Engineer: The target is Large polyvalent protein associated domain-containing protein.

Its sequence is: MMYPYMTLADETEIVHSQIIEKDGMRKVIVNFERPTEDGFDSARCELPDYKWTERQGYSDEEIAMFEELLHNNAHLLYRYAENGGIQIA

The starting minibinder is: SPNLTRAEENKIQAATFMKDTVEFYRELGSVDLEAIRSLSESVVQNYPGLGITAEEYAEKLLALI

Structure prediction before any mutation:
């Protein structure tokens, strides 16, 4: 199950998983997806190791930007992964 | 909430991020100023219509910790 987090100006939708406890670590999966004329660009990163496990269509510069965003947003991503996504009233 | 403008929705989202970031740093017991500055830039860039700068957002956030 993936939960909405943020939509960037280029229409990239950022979503995250719940906490995944594996190998003594608390992991969060973050997915990036952007519509294009012919399909979608996509990328996937595992926290806390910042391991990119999937990438299609995004440039090196865009992935570097996403990694910086993840570093600066990790506290919120983990908080929301524990609580079933962001709750906006 | 039905009937909110885009700008009103953006303000609510940005306020939620600020509230949760403040709670995180209060629980942590220390502050990472560069992380707060970088988060504030990201929020202002991706939620237009807030009516404040990234510096103002960060200052408000820090004042609540």
């Amino acid at each position: 199950m993936m939960y909405p987090y943020m939509t960037l100006a280029d229409e990239t939708e950022i979503v995250h998983s719940q906490i995944i406890e594996k190998d003594g670590m608390r992991k969060v999966i973050v997915n990036f997806e952007r519509p294009t004329e012919d399909g979608f660009d996509s990328a996937r990163c595992e926290l806390p190791d910042y391991k990119w496990t999937e990438r299609q269509g995004y440039s090196d510069e865009e992935i570097a930007m996403f990694e910086e965003l993840l570093h600066n947003n990790a506290h919120l991503l983990y908080r929301y992964a524990e609580n079933g996504g962001i709750q906006i009233a | 909430s039905p009937n909110l403008t885009r700008a009103e929705e953006n303000k609510i989202q940005a306020a939620t991020f600020m509230k949760d970031t403040v709670e995180f740093y209060r629980e942590l017991g220390s502050v990472d100023l560069e992380a707060i500055r970088s988060l504030s830039e990201s929020v202002v860039q991706n939620y237009p219509g807030l009516g404040i700068t990234a510096e103002e957002y960060a200052e408000k956030l820090l004042a609540l910790i």

Analyst: All structures and binding effects here come from computation, not from measurement.

Engineer: In the first round, does binding to the target go down after the binder edit T16A?

Analyst: No, it is predicted to stay about level. T16, in the binder's first helix, rests against the target's I86, while alanine only grazes I86 and nearby Y80. The threonine's contact therefore seems to contribute little. The starting sequence remains the best design so far.

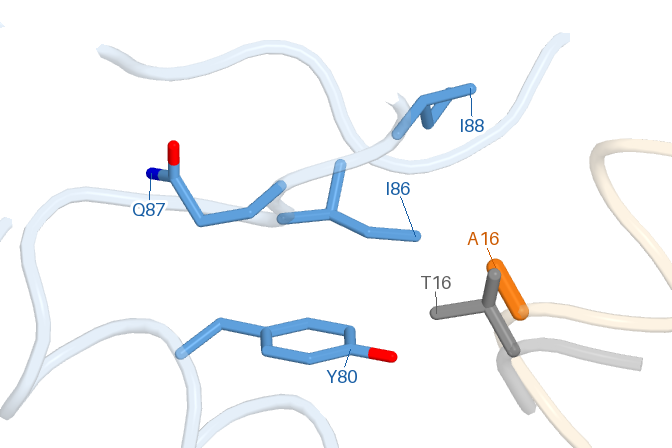
T16A is shown near target Y80, I86, Q87 and I88, with the old side chain gray, the new one orange and the target's residues blue. Each close-up shows one of several predicted models, with close polar atoms joined by dashes; a bond that most other predictions lack is treated as absent in the text.

Engineer: After T21L, does the binder attach better than before?

Analyst: No, it is predicted to attach less well. T21, also in the first helix, lies against the target's H75 and hydrogen bonds to it. With leucine, the binder has no reliable modelled placement, so the new contacts are unknown. Leucine is larger and lacks a hydroxyl, so crowding or the loss of that bond could be responsible. T21 stays.

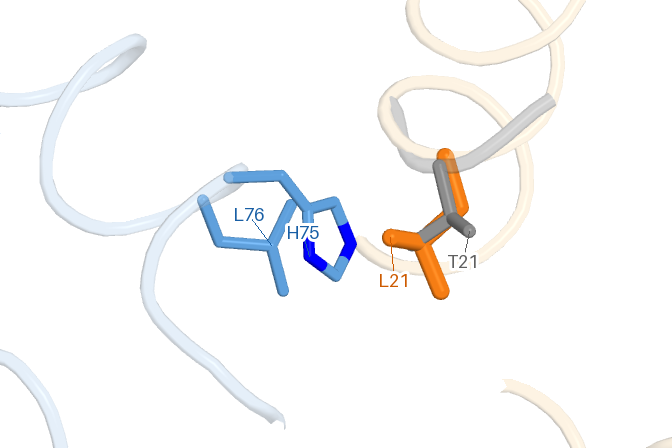
T21L is shown with target H75 and L76, the variant overlaid on the earlier design's pose.

Engineer: Should I expect F17H to leave binding intact, or change it?

Analyst: Expect a change for the worse. From the first helix, F17 nestles among the target's Y5, M6, L76, Y80 and I86, a largely hydrophobic patch. How the histidine variant sits is uncertain, but a smaller, more polar ring probably fills that patch poorly and costs more to take out of water. F17 is kept.

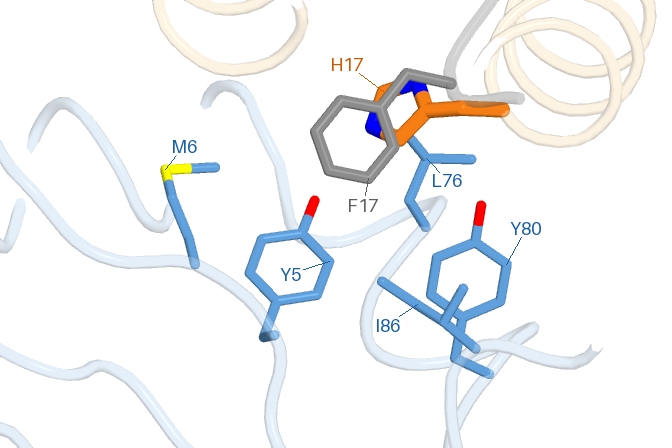
F17H is shown among target Y5, M6, L76, Y80 and I86.

Engineer: Can V31I be regarded as beneficial for engaging the target?

Analyst: No, it is inconsequential in the predictions. Position 31 lies in a binder loop, where neither valine nor isoleucine keeps a contact with the target, so the extra carbon apparently has nothing to reach. The edit is set aside.

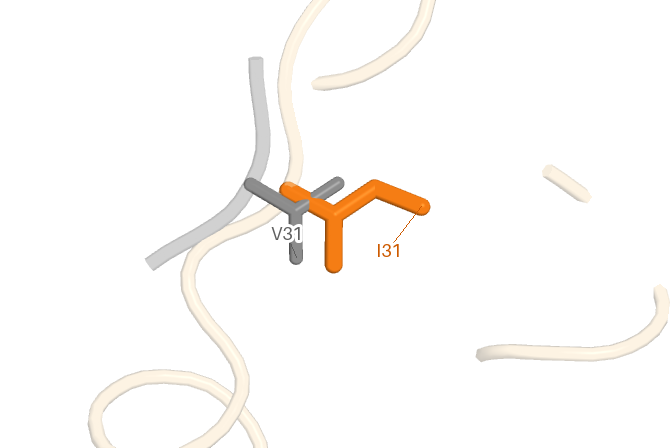
V31I is shown with no target residue close enough to draw.

Engineer: Does binding drop with S40A?

Analyst: No, computed binding holds about level. S40 is in the binder's second helix and makes no consistent contact with the target, nor does alanine. Alanine generally suits helices, but that brings no evident benefit here, and serine stays.

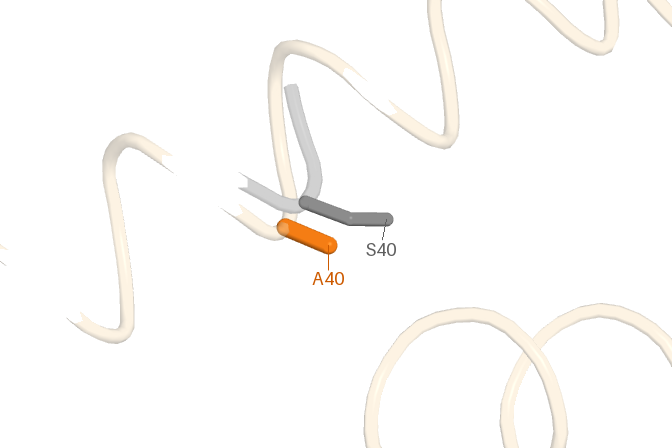
S40A is shown without target residues, as none is near enough.

Engineer: Does the binder hold on better with D20A?

Analyst: No, it is expected to hold less well. D20, in the first helix, lies against the target's R79 and Y80, forming a salt bridge with the arginine and a hydrogen bond with the tyrosine. Alanine can form neither, which is a plausible cause, though this variant yields no trustworthy arrangement to inspect. D20 is retained.

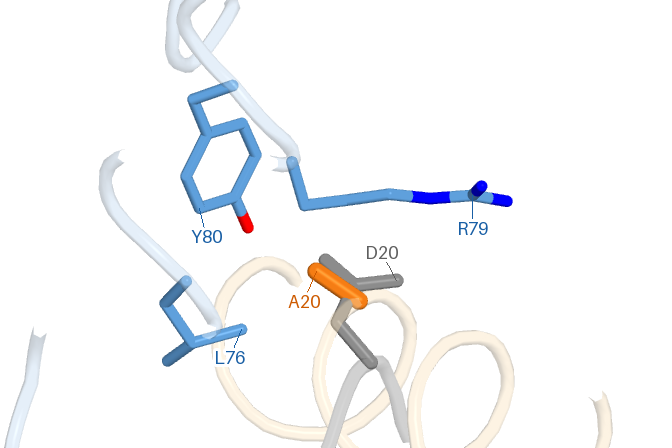
D20A is shown beside target L76, R79 and Y80.

Engineer: Would S38K leave binding as it is, or change it?

Analyst: It changes predicted binding for the better. S38, in the second helix, touches the target's N72. Lysine preserves that contact and extends its positive charge to the target's E68, making a salt bridge. That pairing may explain the gain, even though the binder's N46 loses contact with target M6. The variant with K38 becomes the best design so far.

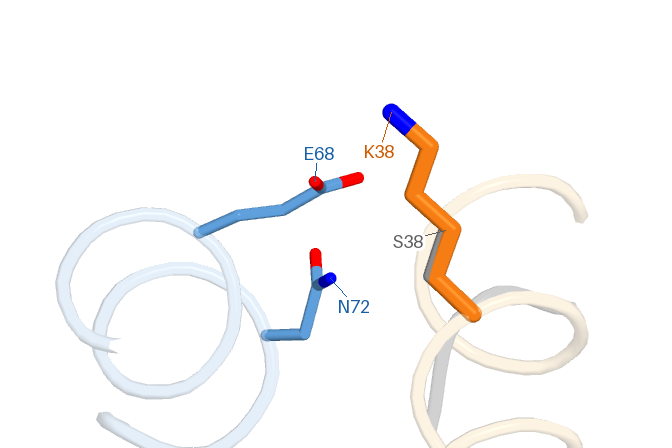
S38K is shown with target E68 and N72.

Engineer: On that background, does Y47L count as beneficial?

Analyst: Yes, and the predicted benefit is large. At this binder loop position, both tyrosine and leucine lean on the target's M6. Elsewhere, binder E27 gains a salt bridge with target R79, and binder L39 gains contact with target N73 and H75. Meanwhile, binder D20 loses its contact and salt bridge with R79, and binder K38 loses its bridge to E68. Leucine may fit the flexible methionine better and let the binder settle differently, but the contacts do not single out a cause. L47 joins K38 in the best design so far.

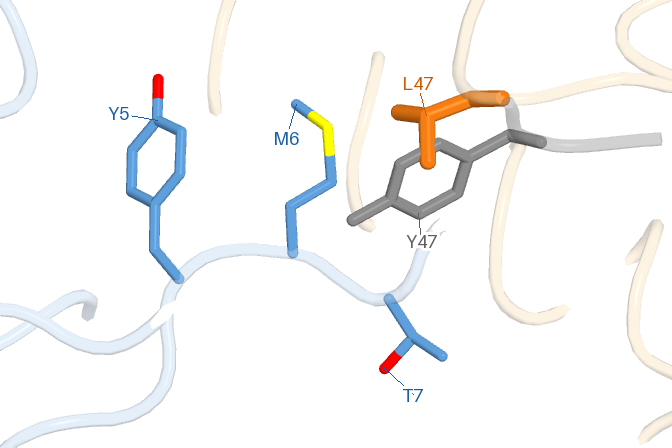
Y47L is shown next to target Y5, M6 and T7.

Engineer: Does binding go down after R6S?

Analyst: Yes, it is predicted to go down. R6, early in the binder's first helix, only brushes the target's T7, and serine has no lasting contact at all. So faint an interaction does not really explain the decline. R6 stays.

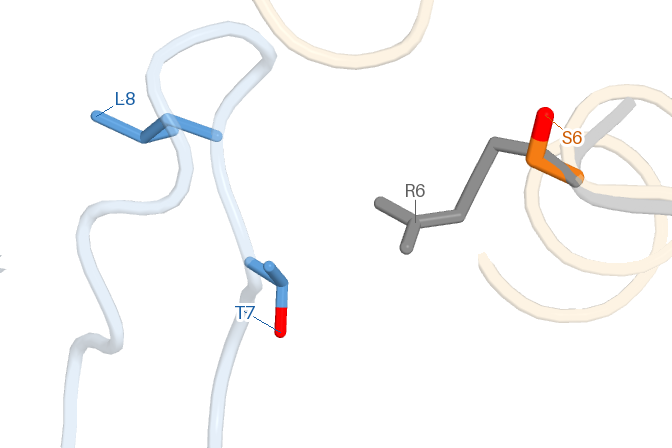
R6S is shown near target T7 and L8.

Engineer: Is attachment any better after F24Y?

Analyst: No, modelled attachment is about as before. Either ring, projecting from the first helix, lies against the target's H75. The added hydroxyl gains no evident partner, so the shared aromatic surface probably does the same job in both. The edit is not carried forward.

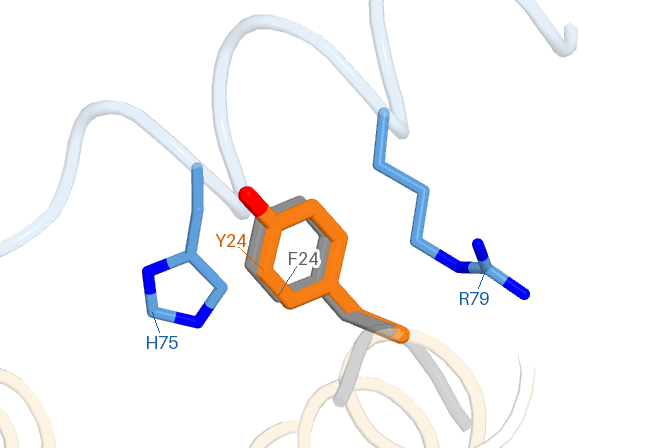
F24Y is shown with target H75 and R79.

Engineer: Should I expect K38Y to preserve binding or alter it?

Analyst: Expect it to stay essentially intact. In the best design so far, K38 touches the target's N72 but no longer bridges to E68, and tyrosine makes the same N72 contact. That may be why the charge is dispensable on this background. With nothing gained, K38 remains.

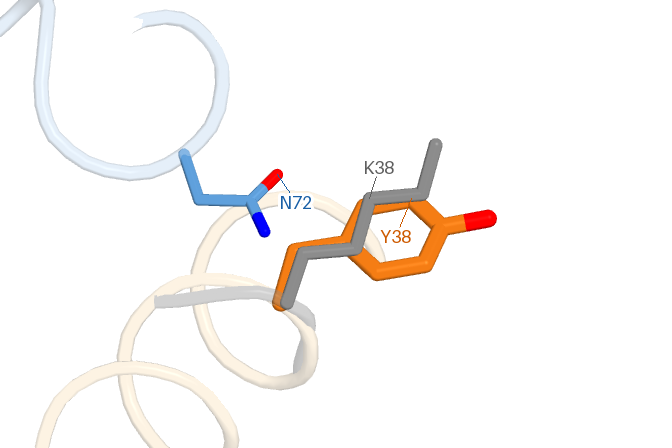
K38Y is shown beside target N72.

Engineer: Is R6A beneficial for engaging the target?

Analyst: No, it is computed to be detrimental. Like serine, alanine gives up the arginine's glancing contact with target T7 and finds no replacement. Since alanine favors helices, poor helix formation is an unlikely common cause. The arginine's charge or length may matter, but the contacts leave this unresolved. R6 is kept again.

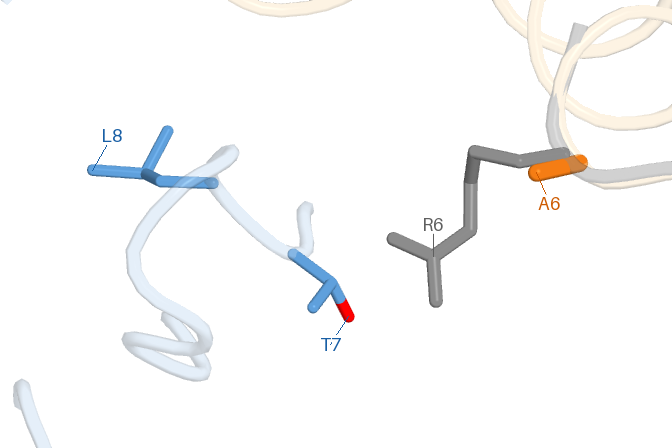
R6A is shown alongside target T7 and L8.

Engineer: Does L39P lower binding?

Analyst: No, predicted binding stays roughly level. L39, in the second helix, sits against the target's N73, H75 and L76, whereas proline meets N72 and H75. Binder T21 also loses its hydrogen bond and packing with H75, and binder K38 parts from N72. Given these losses and proline's tendency to disrupt helices, the contacts do not account for the tolerance. The edit is not adopted.

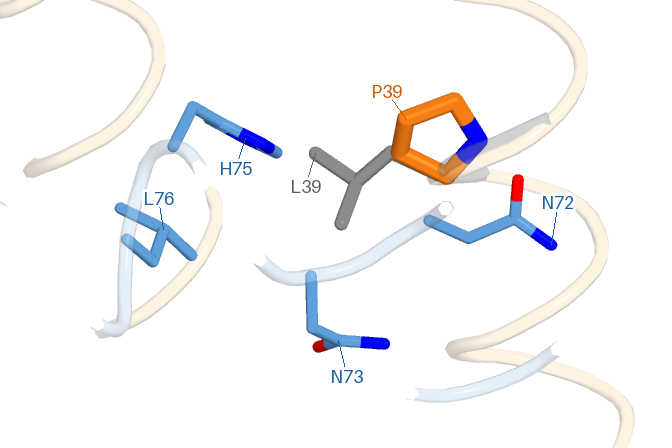
L39P is shown with target N72, N73, H75 and L76.

Engineer: Does the binder attach better with E23Q?

Analyst: No, it is predicted to attach much as before. E23, in the first helix, forms a salt bridge with the target's R79, and neutral glutamine simply rests against that arginine. The binder's E27 also pairs with R79, which may make the charge at position 23 redundant. E23 stays.

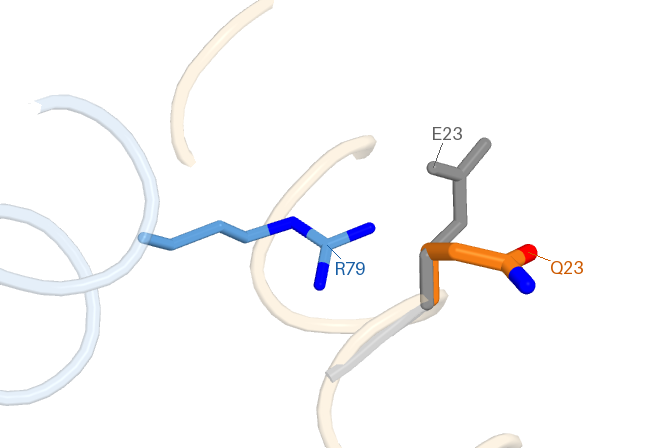
E23Q is shown next to target R79.

Engineer: Does D20I leave binding intact, or change it?

Analyst: It changes computed binding greatly for the worse. D20 touches and hydrogen bonds to the target's Y80. Isoleucine contacts target L76, R79 and Y80 but cannot make that bond. Binder T16 also loses target I86, and binder L39 loses target N73 and H75, although binder K38 regains its salt bridge with E68. Broader hydrophobic contact seems a poor substitute for the aspartate's polar interaction, so D20 stays.

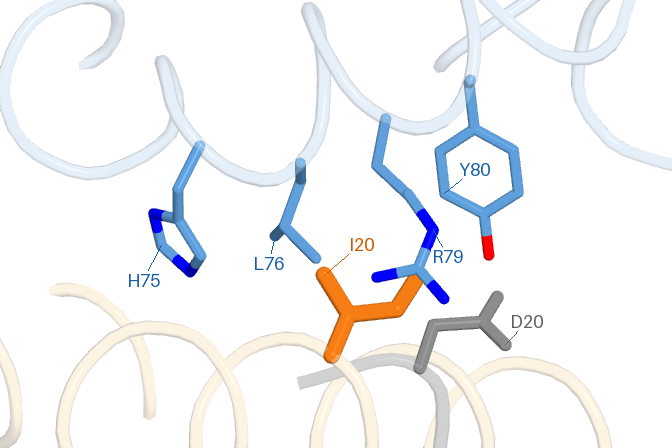
D20I is shown among target H75, L76, R79 and Y80.

Engineer: Can D20W be considered beneficial?

Analyst: No, it is predicted to be strongly detrimental. Tryptophan also lies against target L76, R79 and Y80 without the hydrogen bond. Binder Q13 gains contact with target I86 as T16 loses it, binder K38 swaps target N72 for a salt bridge with E68, and binder E27 loses its bridge to R79. Alanine, isoleucine and tryptophan all fare worse despite their different sizes, which suggests that the carboxylate itself matters. D20 is retained.

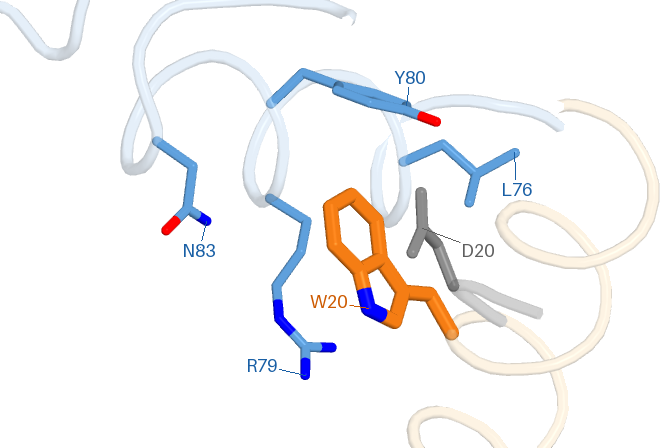
D20W is shown with target L76, R79, Y80 and N83.

Engineer: After L39F, does binding go down?

Analyst: No, predicted binding goes up instead, by a large margin. Phenylalanine meets the same target residues as leucine: N73, H75 and L76. Its broad, flat ring probably covers that surface more fully, though the contacts alone do not establish this. The gain comes despite binder E23 losing its salt bridge with target R79 and binder K38 losing touch with target N72. F39 is carried forward.

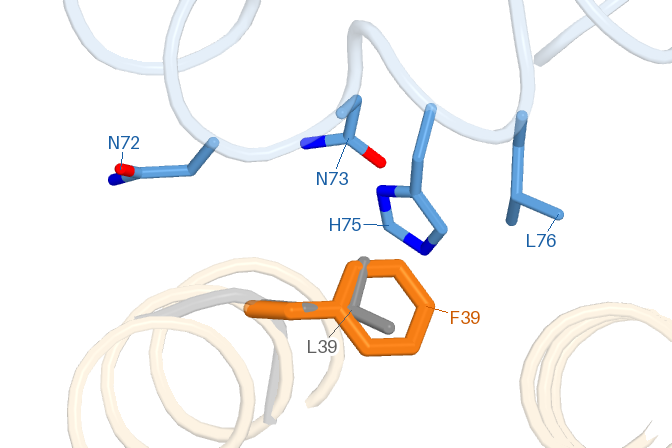
L39F is shown beside target N72, N73, H75 and L76.

Engineer: Which design is best overall?

Analyst: The one carrying S38K, Y47L and L39F. It is predicted to bind far better than the start, and its interface is modelled with confidence.

Its sequence is: SPNLTRAEENKIQAATFMKDTVEFYRELGSVDLEAIRKFSESVVQNLPGLGITAEEYAEKLLALI

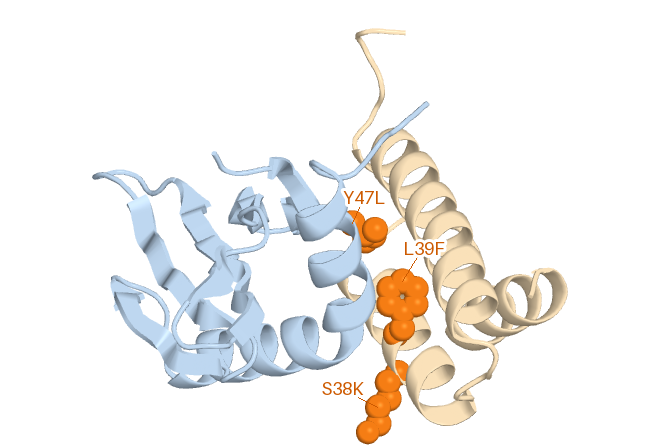
The whole final complex is shown with the target pale blue, the binder pale orange and the side chains that differ from the start as orange spheres.

Engineer: What does this target want from a binder?

Analyst: On the binder's first helix, the predictions favor a hydrophobic ring, F17, in the target patch formed by Y5, M6, L76, Y80 and I86. Beside it they favor small polar partners: D20 hydrogen bonding to target Y80, and T21 against target H75. The largest predicted gains come from an aromatic F39 against target N73, H75 and L76, and an aliphatic L47 against target M6.

Around these, the modelled binder has Q13 hydrogen bonding to the backbone of target Y5, S42 to target N73, E27 pairing with target R79, and N46 touching target L8 and L69, though no round tests those positions. K38 helps when introduced, but its salt bridge does not persist and tyrosine later does about as well. Binder positions 16, 23, 24, 31 and 40 tolerate the substitutions tried.

The predictions disfavor histidine at binder position 17, leucine at 21 and, above all, bulky hydrophobic residues at 20. They also favor keeping the binder's R6 over serine or alanine, even though its contacts do not show why.